# Gripping a glycine-rich surface with a nanobody

Glycine offers a binder no side chain to hold. A site built from glycine-rich strands therefore poses a chemical problem: the grip must come from flat backbone and the scattered greasy, polar and charged groups around it. Our target, alanine–tRNA ligase from Candidatus Bathyarchaeota (possibly just one domain of it), presents such a site.

The target sequence: MIQTANEAIKQNESTVTIFFGSNKKIANIVVMAGNTAVKKGVNAVEIVKKVAPIIGGGGGGKINFAQGGGPKPQNLQEAIRKAKELIKIQLEK

The starting nanobody: QVQLVESGGGLVQAEGSLRLSCLVSGDLFGYAELGWYRQAPGKQREFVARIFSIGYTDYADSVRGRFTISKDNSKKTLYLQMGSLQPEDTAVYYCRLHAYATYWGQGTQVTVSS

Modelled complex:
């Protein structure tokens, strides 16, 4: 069975997941949050909008799912580290 | 350079089906948000459907349940399967790619007759 991203969110309600990738020209970062994580204060689009500038770009999405991209793949690890930090802050509220 | 070429538009009877394709050149396809927008005469361009890089999909309420967006990463092709078409779906349909910049296709006309 092939699981969609929409289905994965429903099945992993308490988790926050970061997907990411890059090539020589571009990086992307995806934040996905289950319903329970959102109720605890996680806002995926807020996180992506704050970290996408680190890779030189922007992003958008919804409270439970967001994607950003940018032309600075060399900064991807910094963007991931910042995203993890923001998730922790959001969950502590 | 990124180019988007739509195909598959045409004239179809109400309740019919049509499949749109958008061939994307360049190396942004697998990393981008891809989508379909439409513009009817005298109206603003409106969101129809989008698919994010990892396959999360989102639809306008007016098409939910009737249209299905999908993509084939190996062919760098975005699809829109349109079912239960109504005259109100008549519009020019545009393919969109968004990464850090936004790219549009030239559009393909869909006309739904009663």
């Amino acid at each position: 069975m092939i699981q969609t991203a929409n289905e994965a969110i429903k099945q992993n309600e308490s988790t926050v997941t970061i997907f990411f990738g890059s090539n020589k020209k571009i990086a992307n970062i995806v934040v996905m949050a289950g319903n329970t994580a959102v109720k605890k204060g996680v806002n995926a689009v807020e996180i992506v909008k704050k970290v996408a500038p680190i890779i030189g770009g922007g992003g958008g999405g919804k409270i439970n799912f967001a994607q950003g991209g940018g032309p600075k793949p060399q900064n991807l690890q910094e963007a991931i580290r910042k995203a993890k930090e923001l998730i922790k802050i959001q969950l502590e509220k | 350079q990124v180019q988007l070429v739509e195909s598959g538009g045409g004239l179809v009877q109400a309740e019919g089906s049509l499949r749109l394709s958008c061939l994307v050149s360049g190396d942004l396809f697998g990393y981008a948000e891809l989508g379909w927008y439409r513009q009817a005469p005298g109206k603003q361009r409106e969101f129809v459907a989008r698919i994010f890089s990892i396959g999360y999909t989102d639809y306008a309420d007016s098409v939910r349940g009737r249209f299905t967006i999908s993509k084939d990463n190996s062919k760098k092709t975005l699809y829109l399967q349109m079912g239960s078409l109504q005259p109100e779906d008549t519009a020019v349909y545009y393919c969109r790619l968004h990464a850090y910049a936004t790219y549009w296709g030239q559009g393909t006309q869909v006309t739904v007759s009663s």

All structures and effects here are computed predictions for the interface, not measurements. Residues are numbered sequentially along each chain, not by an antibody scheme. Each mutant is made from the incumbent, the best design so far, and compared with it. Substitutions are always in the binder, whose binding loops are CDR1, CDR2 and CDR3.

## The three loops at the edges of the site

What would you anticipate from D27W/Y56S? Binder Asp27 forms a salt bridge with target Lys25 and a backbone hydrogen bond to Asn23, while binder Tyr56 lies against target Ala5, Asn6, Ile9, Lys62 and Phe65. The prediction is a steep decline, with no reliable docking. Losing a charge pair and a broad ring together may be too much.

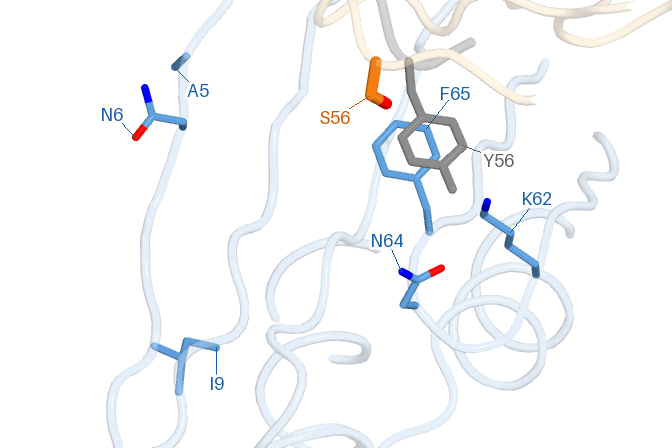
Y56S near target Ala5, Asn6, Ile9, Lys62 and Phe65, with the old side chain gray, the new one orange and target residues blue. Dashes in these pictures mark polar contacts in a single prediction; some don't hold up in repeat predictions, and the text doesn't count them.

Is there any benefit from A99I, where the binder's alanine only grazes target Ile26, Gly58 and Gly69? Yes, a predicted benefit. Ile99 rests against target Ile26 and Gly69, probably filling space that a methyl group leaves empty. Glycine lets a greasy side chain come right up to the backbone. This mutant becomes the incumbent.

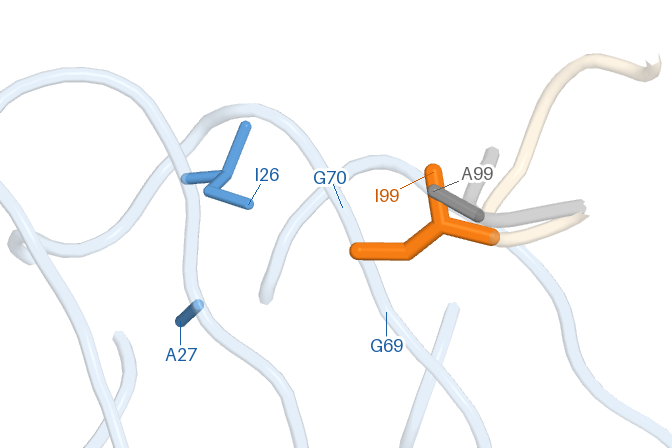
A99I beside target Ile26, Ala27, Gly69 and Gly70.

Does Y31F/Y100K at least match the incumbent? Binder Tyr31 touches target Gly21, Ser22, Asn23, Ile26 and Asn28, hydrogen bonding to the Ser22 backbone and, through its own backbone, to Asn28 and Gln67. Binder Tyr100 covers target Gly69, Gly70 and Pro71. No, it is predicted to fall far short, and no convincing complex emerges. Lysine may be a poor replacement for a flat ring, but either substitution could be responsible.

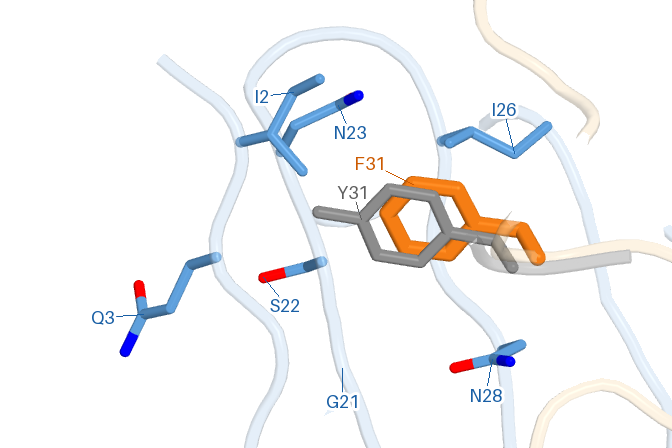
Y31F among target Gly21, Ser22, Asn23, Ile26 and Asn28.

How does Y31F/I99A alter the interaction? It removes the hydroxyl that binder Tyr31 offers target Ser22 and trims Ile99 back from target Ile26 and Gly69. Modelled binding is greatly diminished. Phe31 keeps its backbone bonds and reaches target Ile2 and Ala27, but loses Gly21 and the Ser22 bond, while Ala99 makes only glancing contact. Undoing the earlier gain probably explains part of the drop, and Phe31 may add to it.

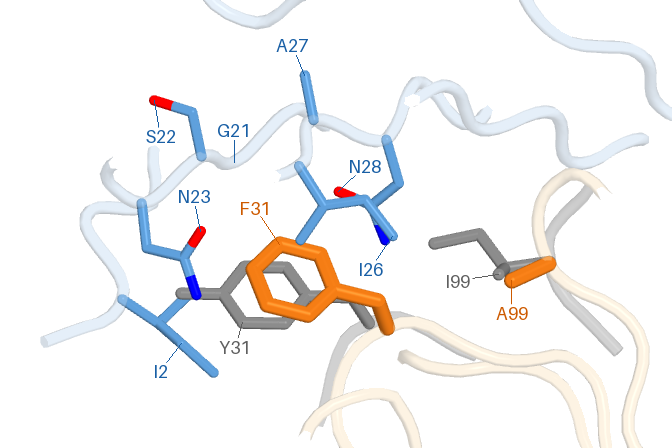
Y31F/I99A with target Ile2, Ser22, Ile26, Ala27 and Asn28.

## CDR2 and the strand face

Would S53I/I99P outcompete the incumbent? Binder Ser53 hydrogen bonds to target Asn28 and Gln67, and Ile99 leans on target Ile26 and Gly69. No, it is expected to lose badly, with no trustworthy bound arrangement. Isoleucine cannot replace the serine's side-chain bonds, and proline could distort CDR3.

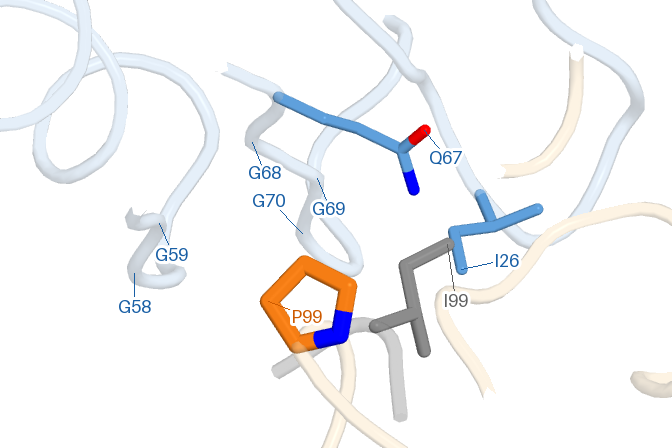
I99P near target Ile26, Gln67, Gly69 and Gly70.

Does S53I/T57R make the binder less sticky? Binder Ser53 again gives up its hydroxyl beside target Asn28 and Gln67, and Thr57 only brushes target Asn6. Yes, far less sticky in the prediction, again without a settled pose. Both failures share Ile53, which suggests that a bulky nonpolar group suits these amides poorly, though it is never tested alone.

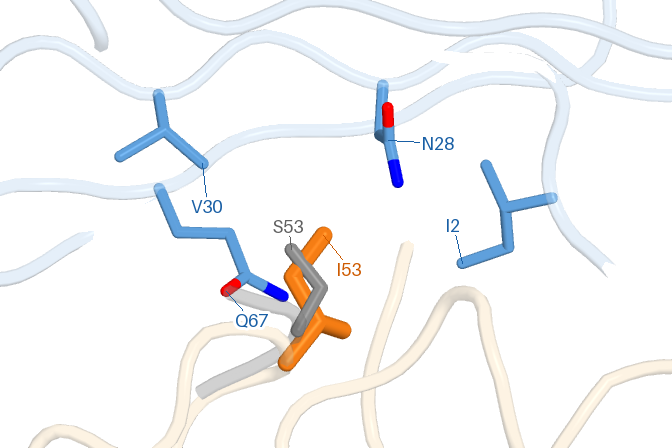
S53I beside target Asn28, Val30 and Gln67.

What would you expect from F52L/Y56L? Binder Phe52 contacts target Phe65 and Gln67. Binder Tyr56 contacts target Ala5, Asn6, Ile9 and Phe65, and in the incumbent it hydrogen bonds to Lys62. The model shows a decline. Leu52 retains only Phe65, and Leu56 touches Met32 and Phe65 without the lysine bond. The leucines are still greasy, but apparently cannot match the reach of the rings.

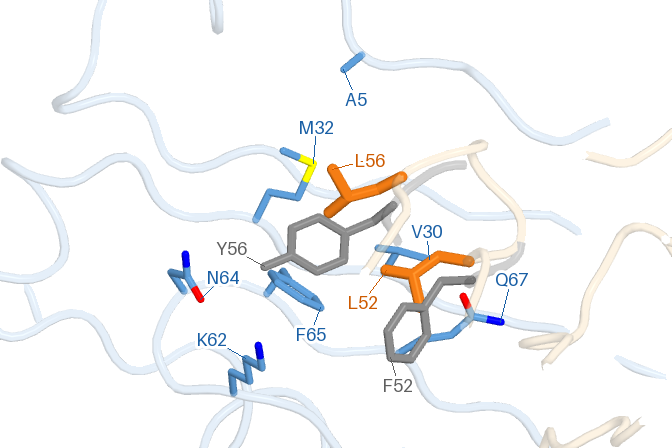
F52L/Y56L around target Met32, Lys62, Phe65 and Gln67.

## The glycine stretches and the neighboring side chains

Is anything gained from I99V/Y100R, which replaces the binder residues covering target Ile26 and Gly69 through Pro71? No, the pair is a large predicted liability. The binder shifts, with Val99 moving to target Gly57, Gly58 and Gly59, and Arg100 bonding to the Gly57 backbone. Binder Asp27 loses its salt bridge and Leu28 leaves target Ile26. The new contacts seem to come at the expense of CDR1's hold.

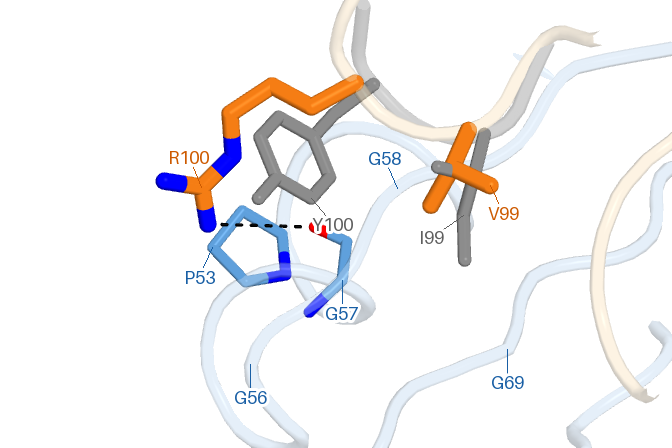
I99V/Y100R near target Gly57, Gly58 and Gly69, with the old binder laid onto the new pose.

Is D27H/S53T at least as good as the incumbent? Binder Asp27 pairs with target Lys25, and Ser53 links target Asn28 and Gln67. No, its predicted binding falls short. His27 touches the lysine without a salt bridge. Thr53 keeps the Gln67 bonds but loses Asn28, and binder Ile54 slips off target Val30. Even threonine's extra methyl may crowd this spot, though the lost charge could also account for the result.

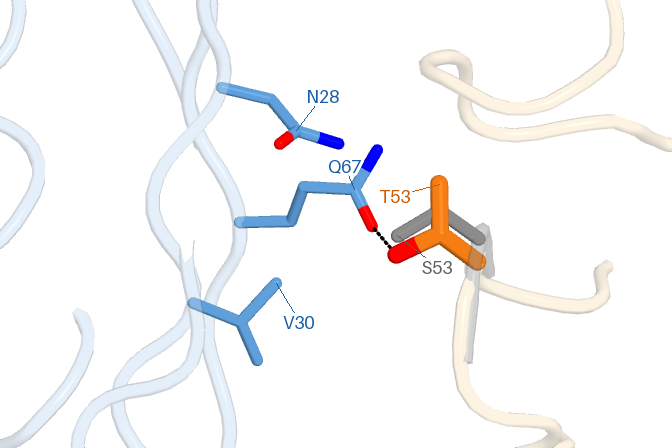
S53T beside target Asn28, Val30 and Gln67.

What does I54P/Y56D do to the interaction? Binder Ile54 sits on a greasy patch of target Phe19, Val30 and Phe65, with Tyr56 alongside on Phe65 and bonded to Lys62. The computed interaction is diminished. Pro54 loses Phe65, and binder Ser53 loses its side-chain bond to Gln67. Asp56 forms no salt bridge with Lys62 and lies against target Met32 and Phe65, probably an uncomfortable place for a charge.

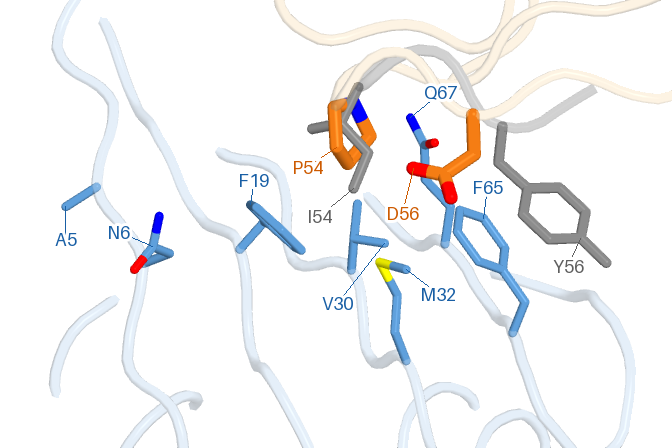
I54P/Y56D against target Phe19, Val30, Met32 and Phe65.

## Around target Ile26 and the flanking loops

Would Y31L outcompete the incumbent, given that binder Tyr31 spans target Gly21 through Asn23, Ile26 and Asn28? Plausibly not, as the two are predicted to be evenly matched. Leu31 gives up Asn23 and the Ser22 hydrogen bond, but gains target Ile2 and keeps the backbone bonds to Asn28 and Gln67. Neither ring nor hydroxyl seems essential, so the missing hydroxyl alone is unlikely to explain the Phe31 mutants. The incumbent keeps Tyr31.

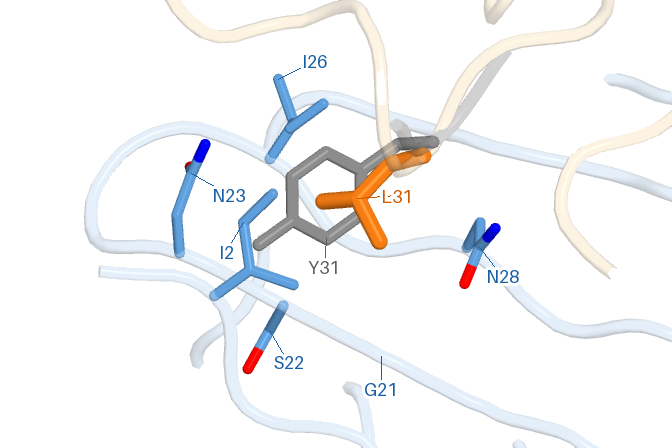
Y31L among target Ile2, Gly21, Ser22, Ile26 and Asn28.

Does Y31D, replacing that same tyrosine beside target Ile26 and Asn28, make the binder less sticky? Yes, less sticky by prediction. Asp31 hydrogen bonds to the target Ile2 backbone and touches Ile2 and Ile26, but the backbone bond to Asn28 disappears. Binder Leu28 and Ile54 also lose hydrophobic contacts. A charge between two isoleucines probably costs more than its new bond returns.

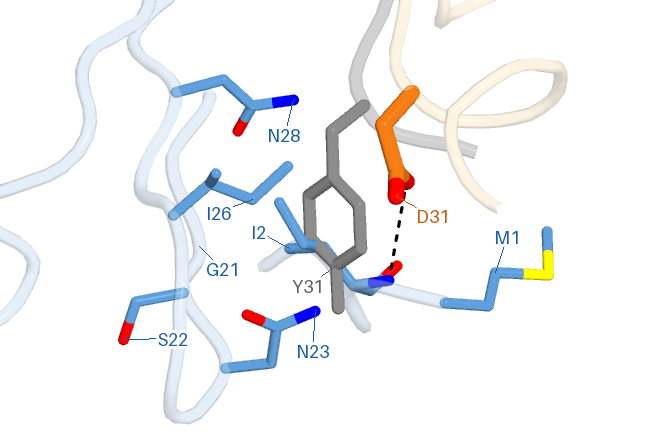
Y31D near target Ile2, Ile26 and Asn28.

What would you anticipate from Y100Q, which removes the binder's ring from target Gly69, Gly70 and Pro71? A decline is predicted. Gln100 holds only Pro71. This lone substitution suggests that the exposed glycine backbone is better covered by a broad, flat side chain than a flexible polar one.

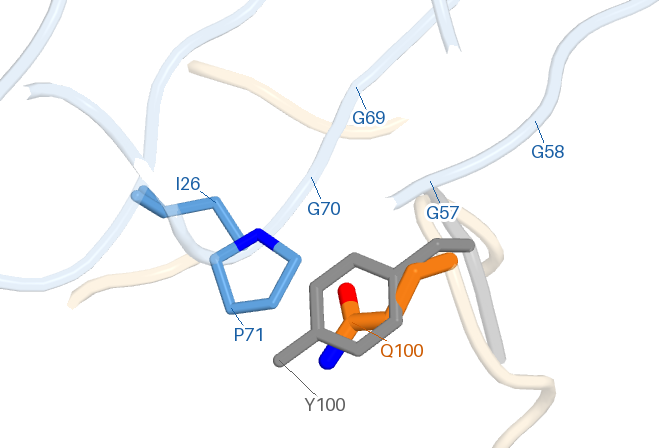
Y100Q over target Gly69, Gly70 and Pro71.

Is there a benefit from L28W/E33K? Binder Leu28 rests on target Ile26, and Glu33 hardly reaches target Gln67. None, as the model makes it a liability. Trp28 and Lys33 keep the same partners, so the contacts do not explain the loss.

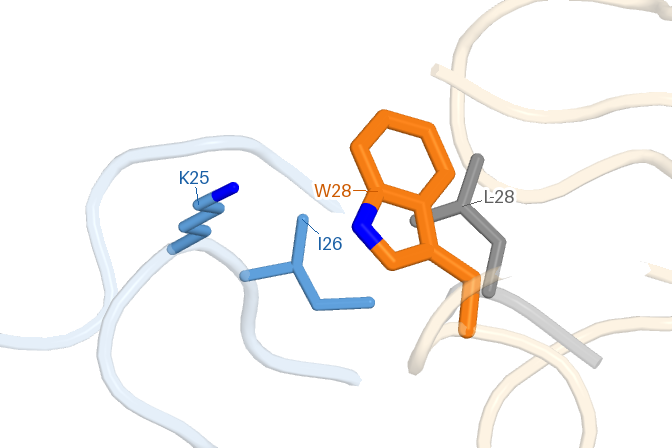
L28W beside target Lys25 and Ile26.

Does A32Q/I54N clear the bar set by the incumbent? Binder Ala32 skims target Gln67, while Ile54 covers target Phe19, Val30 and Phe65. No, it is predicted to fall far below it, with no dependable docking. An amide on that greasy patch is a plausible cause, although the larger Gln32 might also disturb CDR1.

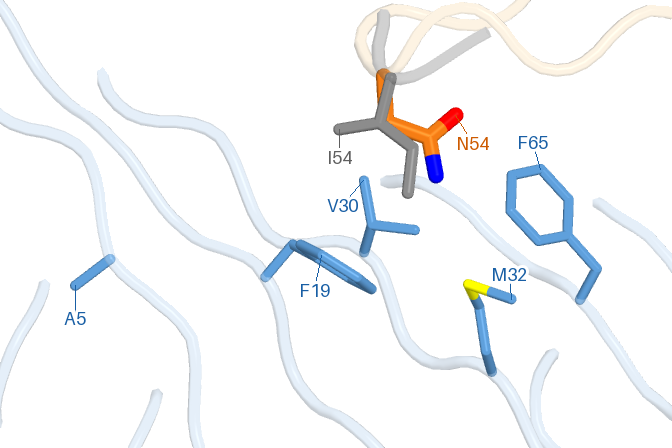
I54N near target Phe19, Val30 and Phe65.

How does G30I/Y31L change the interaction? Binder Gly30 has no consistent target contact, and Tyr31 lies among target Gly21, Ser22, Asn23, Ile26 and Asn28. The predicted interaction is enhanced. Ile30 reaches target Ile2, and Leu31 makes the same contacts as it did alone. Since Y31L by itself was neutral, the gain probably comes from the added hydrophobic contact of Ile30, at least alongside Leu31. It outweighs losing binder Tyr56's bond to target Lys62 and Tyr100's contact with Gly69. Both substitutions join Ile99 in the new incumbent.

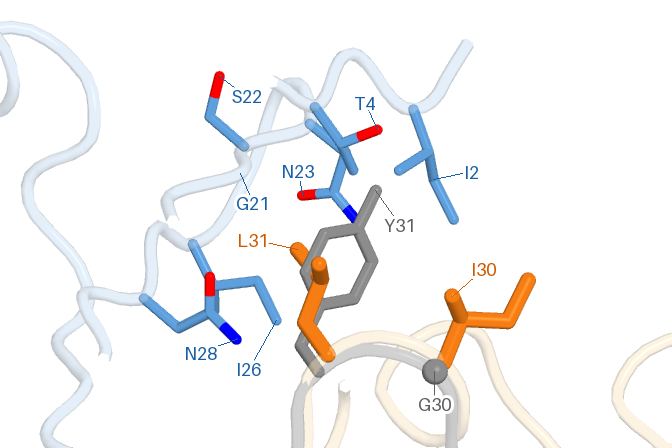
G30I/Y31L with target Ile2, Gly21, Ser22, Ile26 and Asn28.

## Target Lys25, Asn28 and Gln67

Would D27F/E33D beat this incumbent? Binder Asp27 holds target Lys25 by a salt bridge and Asn23 by a backbone bond, while Glu33 is only marginally in touch with target Gln67. No, it is expected to lose heavily. Phe27 keeps the backbone bond and lies along the lysine, but cannot pair with its charge, and Asp33 remains peripheral. The missing salt bridge is the likeliest cause, in keeping with the other mutants at position 27.

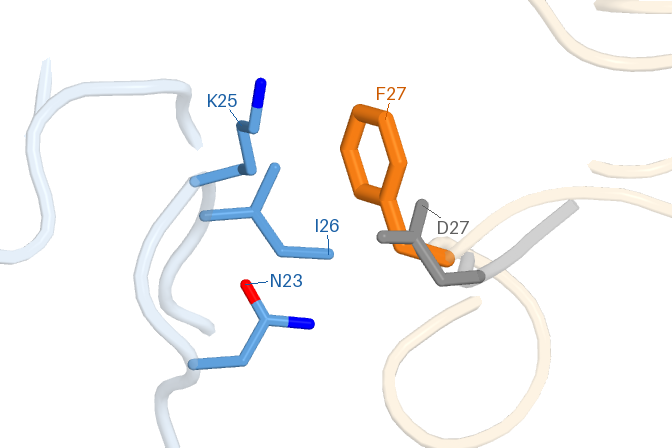
D27F beside target Asn23, Lys25 and Ile26.

Is the binder less sticky with S53N/I99T? Its Ser53 bonds to target Asn28 and Gln67, and its Ile99 contacts target Ile26 and Gly69. Yes, modelled binding is much weaker. Asn53 bonds only to Asn28, Thr99 touches only Ile26, and binder Leu31 loses its backbone bonds to Asn28 and Gln67. The central hydrogen-bond network seems to unravel, though the blame cannot be divided between the substitutions.

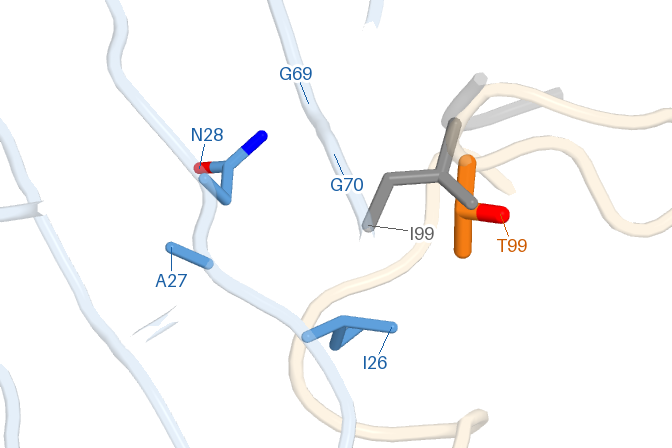
I99T near target Ile26, Asn28 and Gly69.

What would you expect from F52W/A101R? Binder Phe52 lies against target Phe65 and Gln67, and Ala101 has no lasting contact with the target. The prediction is an improvement. Trp52 keeps the same partners, perhaps covering them more fully, while Arg101 also makes no lasting contact. The larger ring is a tempting explanation, but the contacts do not settle it and neither substitution is tested alone. Both are carried forward.

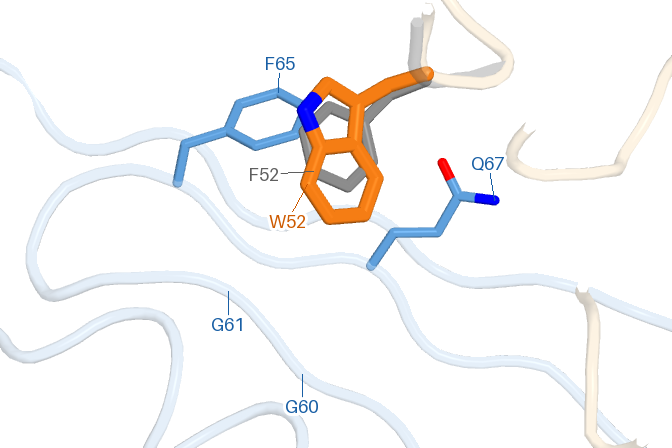
F52W beside target Gly60, Gly61, Phe65 and Gln67.

## What this target wants

That last mutant is the best design overall. It carries G30I/Y31L/F52W/A99I/A101R and is predicted to bind far better than the starting nanobody, with a confidently modelled interface.

Its sequence: QVQLVESGGGLVQAEGSLRLSCLVSGDLFILAELGWYRQAPGKQREFVARIWSIGYTDYADSVRGRFTISKDNSKKTLYLQMGSLQPEDTAVYYCRLHIYRTYWGQGTQVTVSS

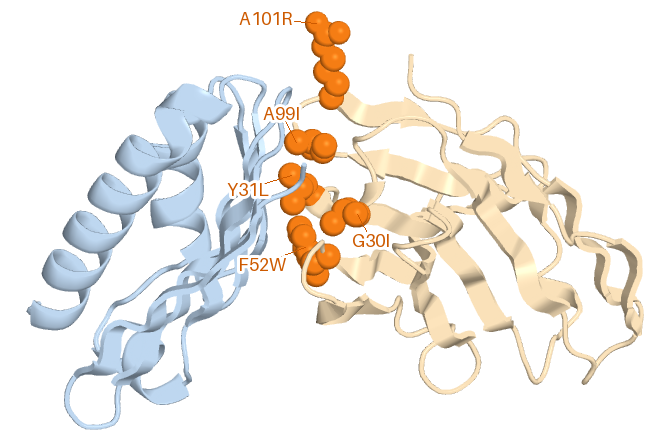
The final complex, with the target pale blue, the binder pale orange and side chains that differ from the start shown as orange spheres.

The predictions favor a polar center surrounded by close hydrophobic contact. At the center, binder Ser53 and the backbone of residue 31 hydrogen bond to target Asn28 and Gln67. Every mutant replacing that small serine fares worse, although each has a second substitution. At the edges, binder Asp27 pairs with target Lys25, with the same caveat. Binder Asp58 pairs with target Lys62 but is never varied.

Around this center, the models favor aliphatic binder side chains: Ile99 and Leu28 against target Ile26, Ile30 against Ile2, and Ile54 on Phe19, Val30 and Phe65. Position 31 accepts leucine or tyrosine. Aromatic rings appear to suit binder positions 52 and 56 beside target Phe65, and position 100 over Gly70 and Pro71.

The predictions argue against removing the acid at 27, enlarging 53, shrinking 99, placing a charge at 31, or trading the ring at 100 for a flexible polar chain. Proline or an amide at 54 also looks unpromising. They favor filling gaps with nonpolar side chains while leaving the hydrogen bonds and charge pairs in place.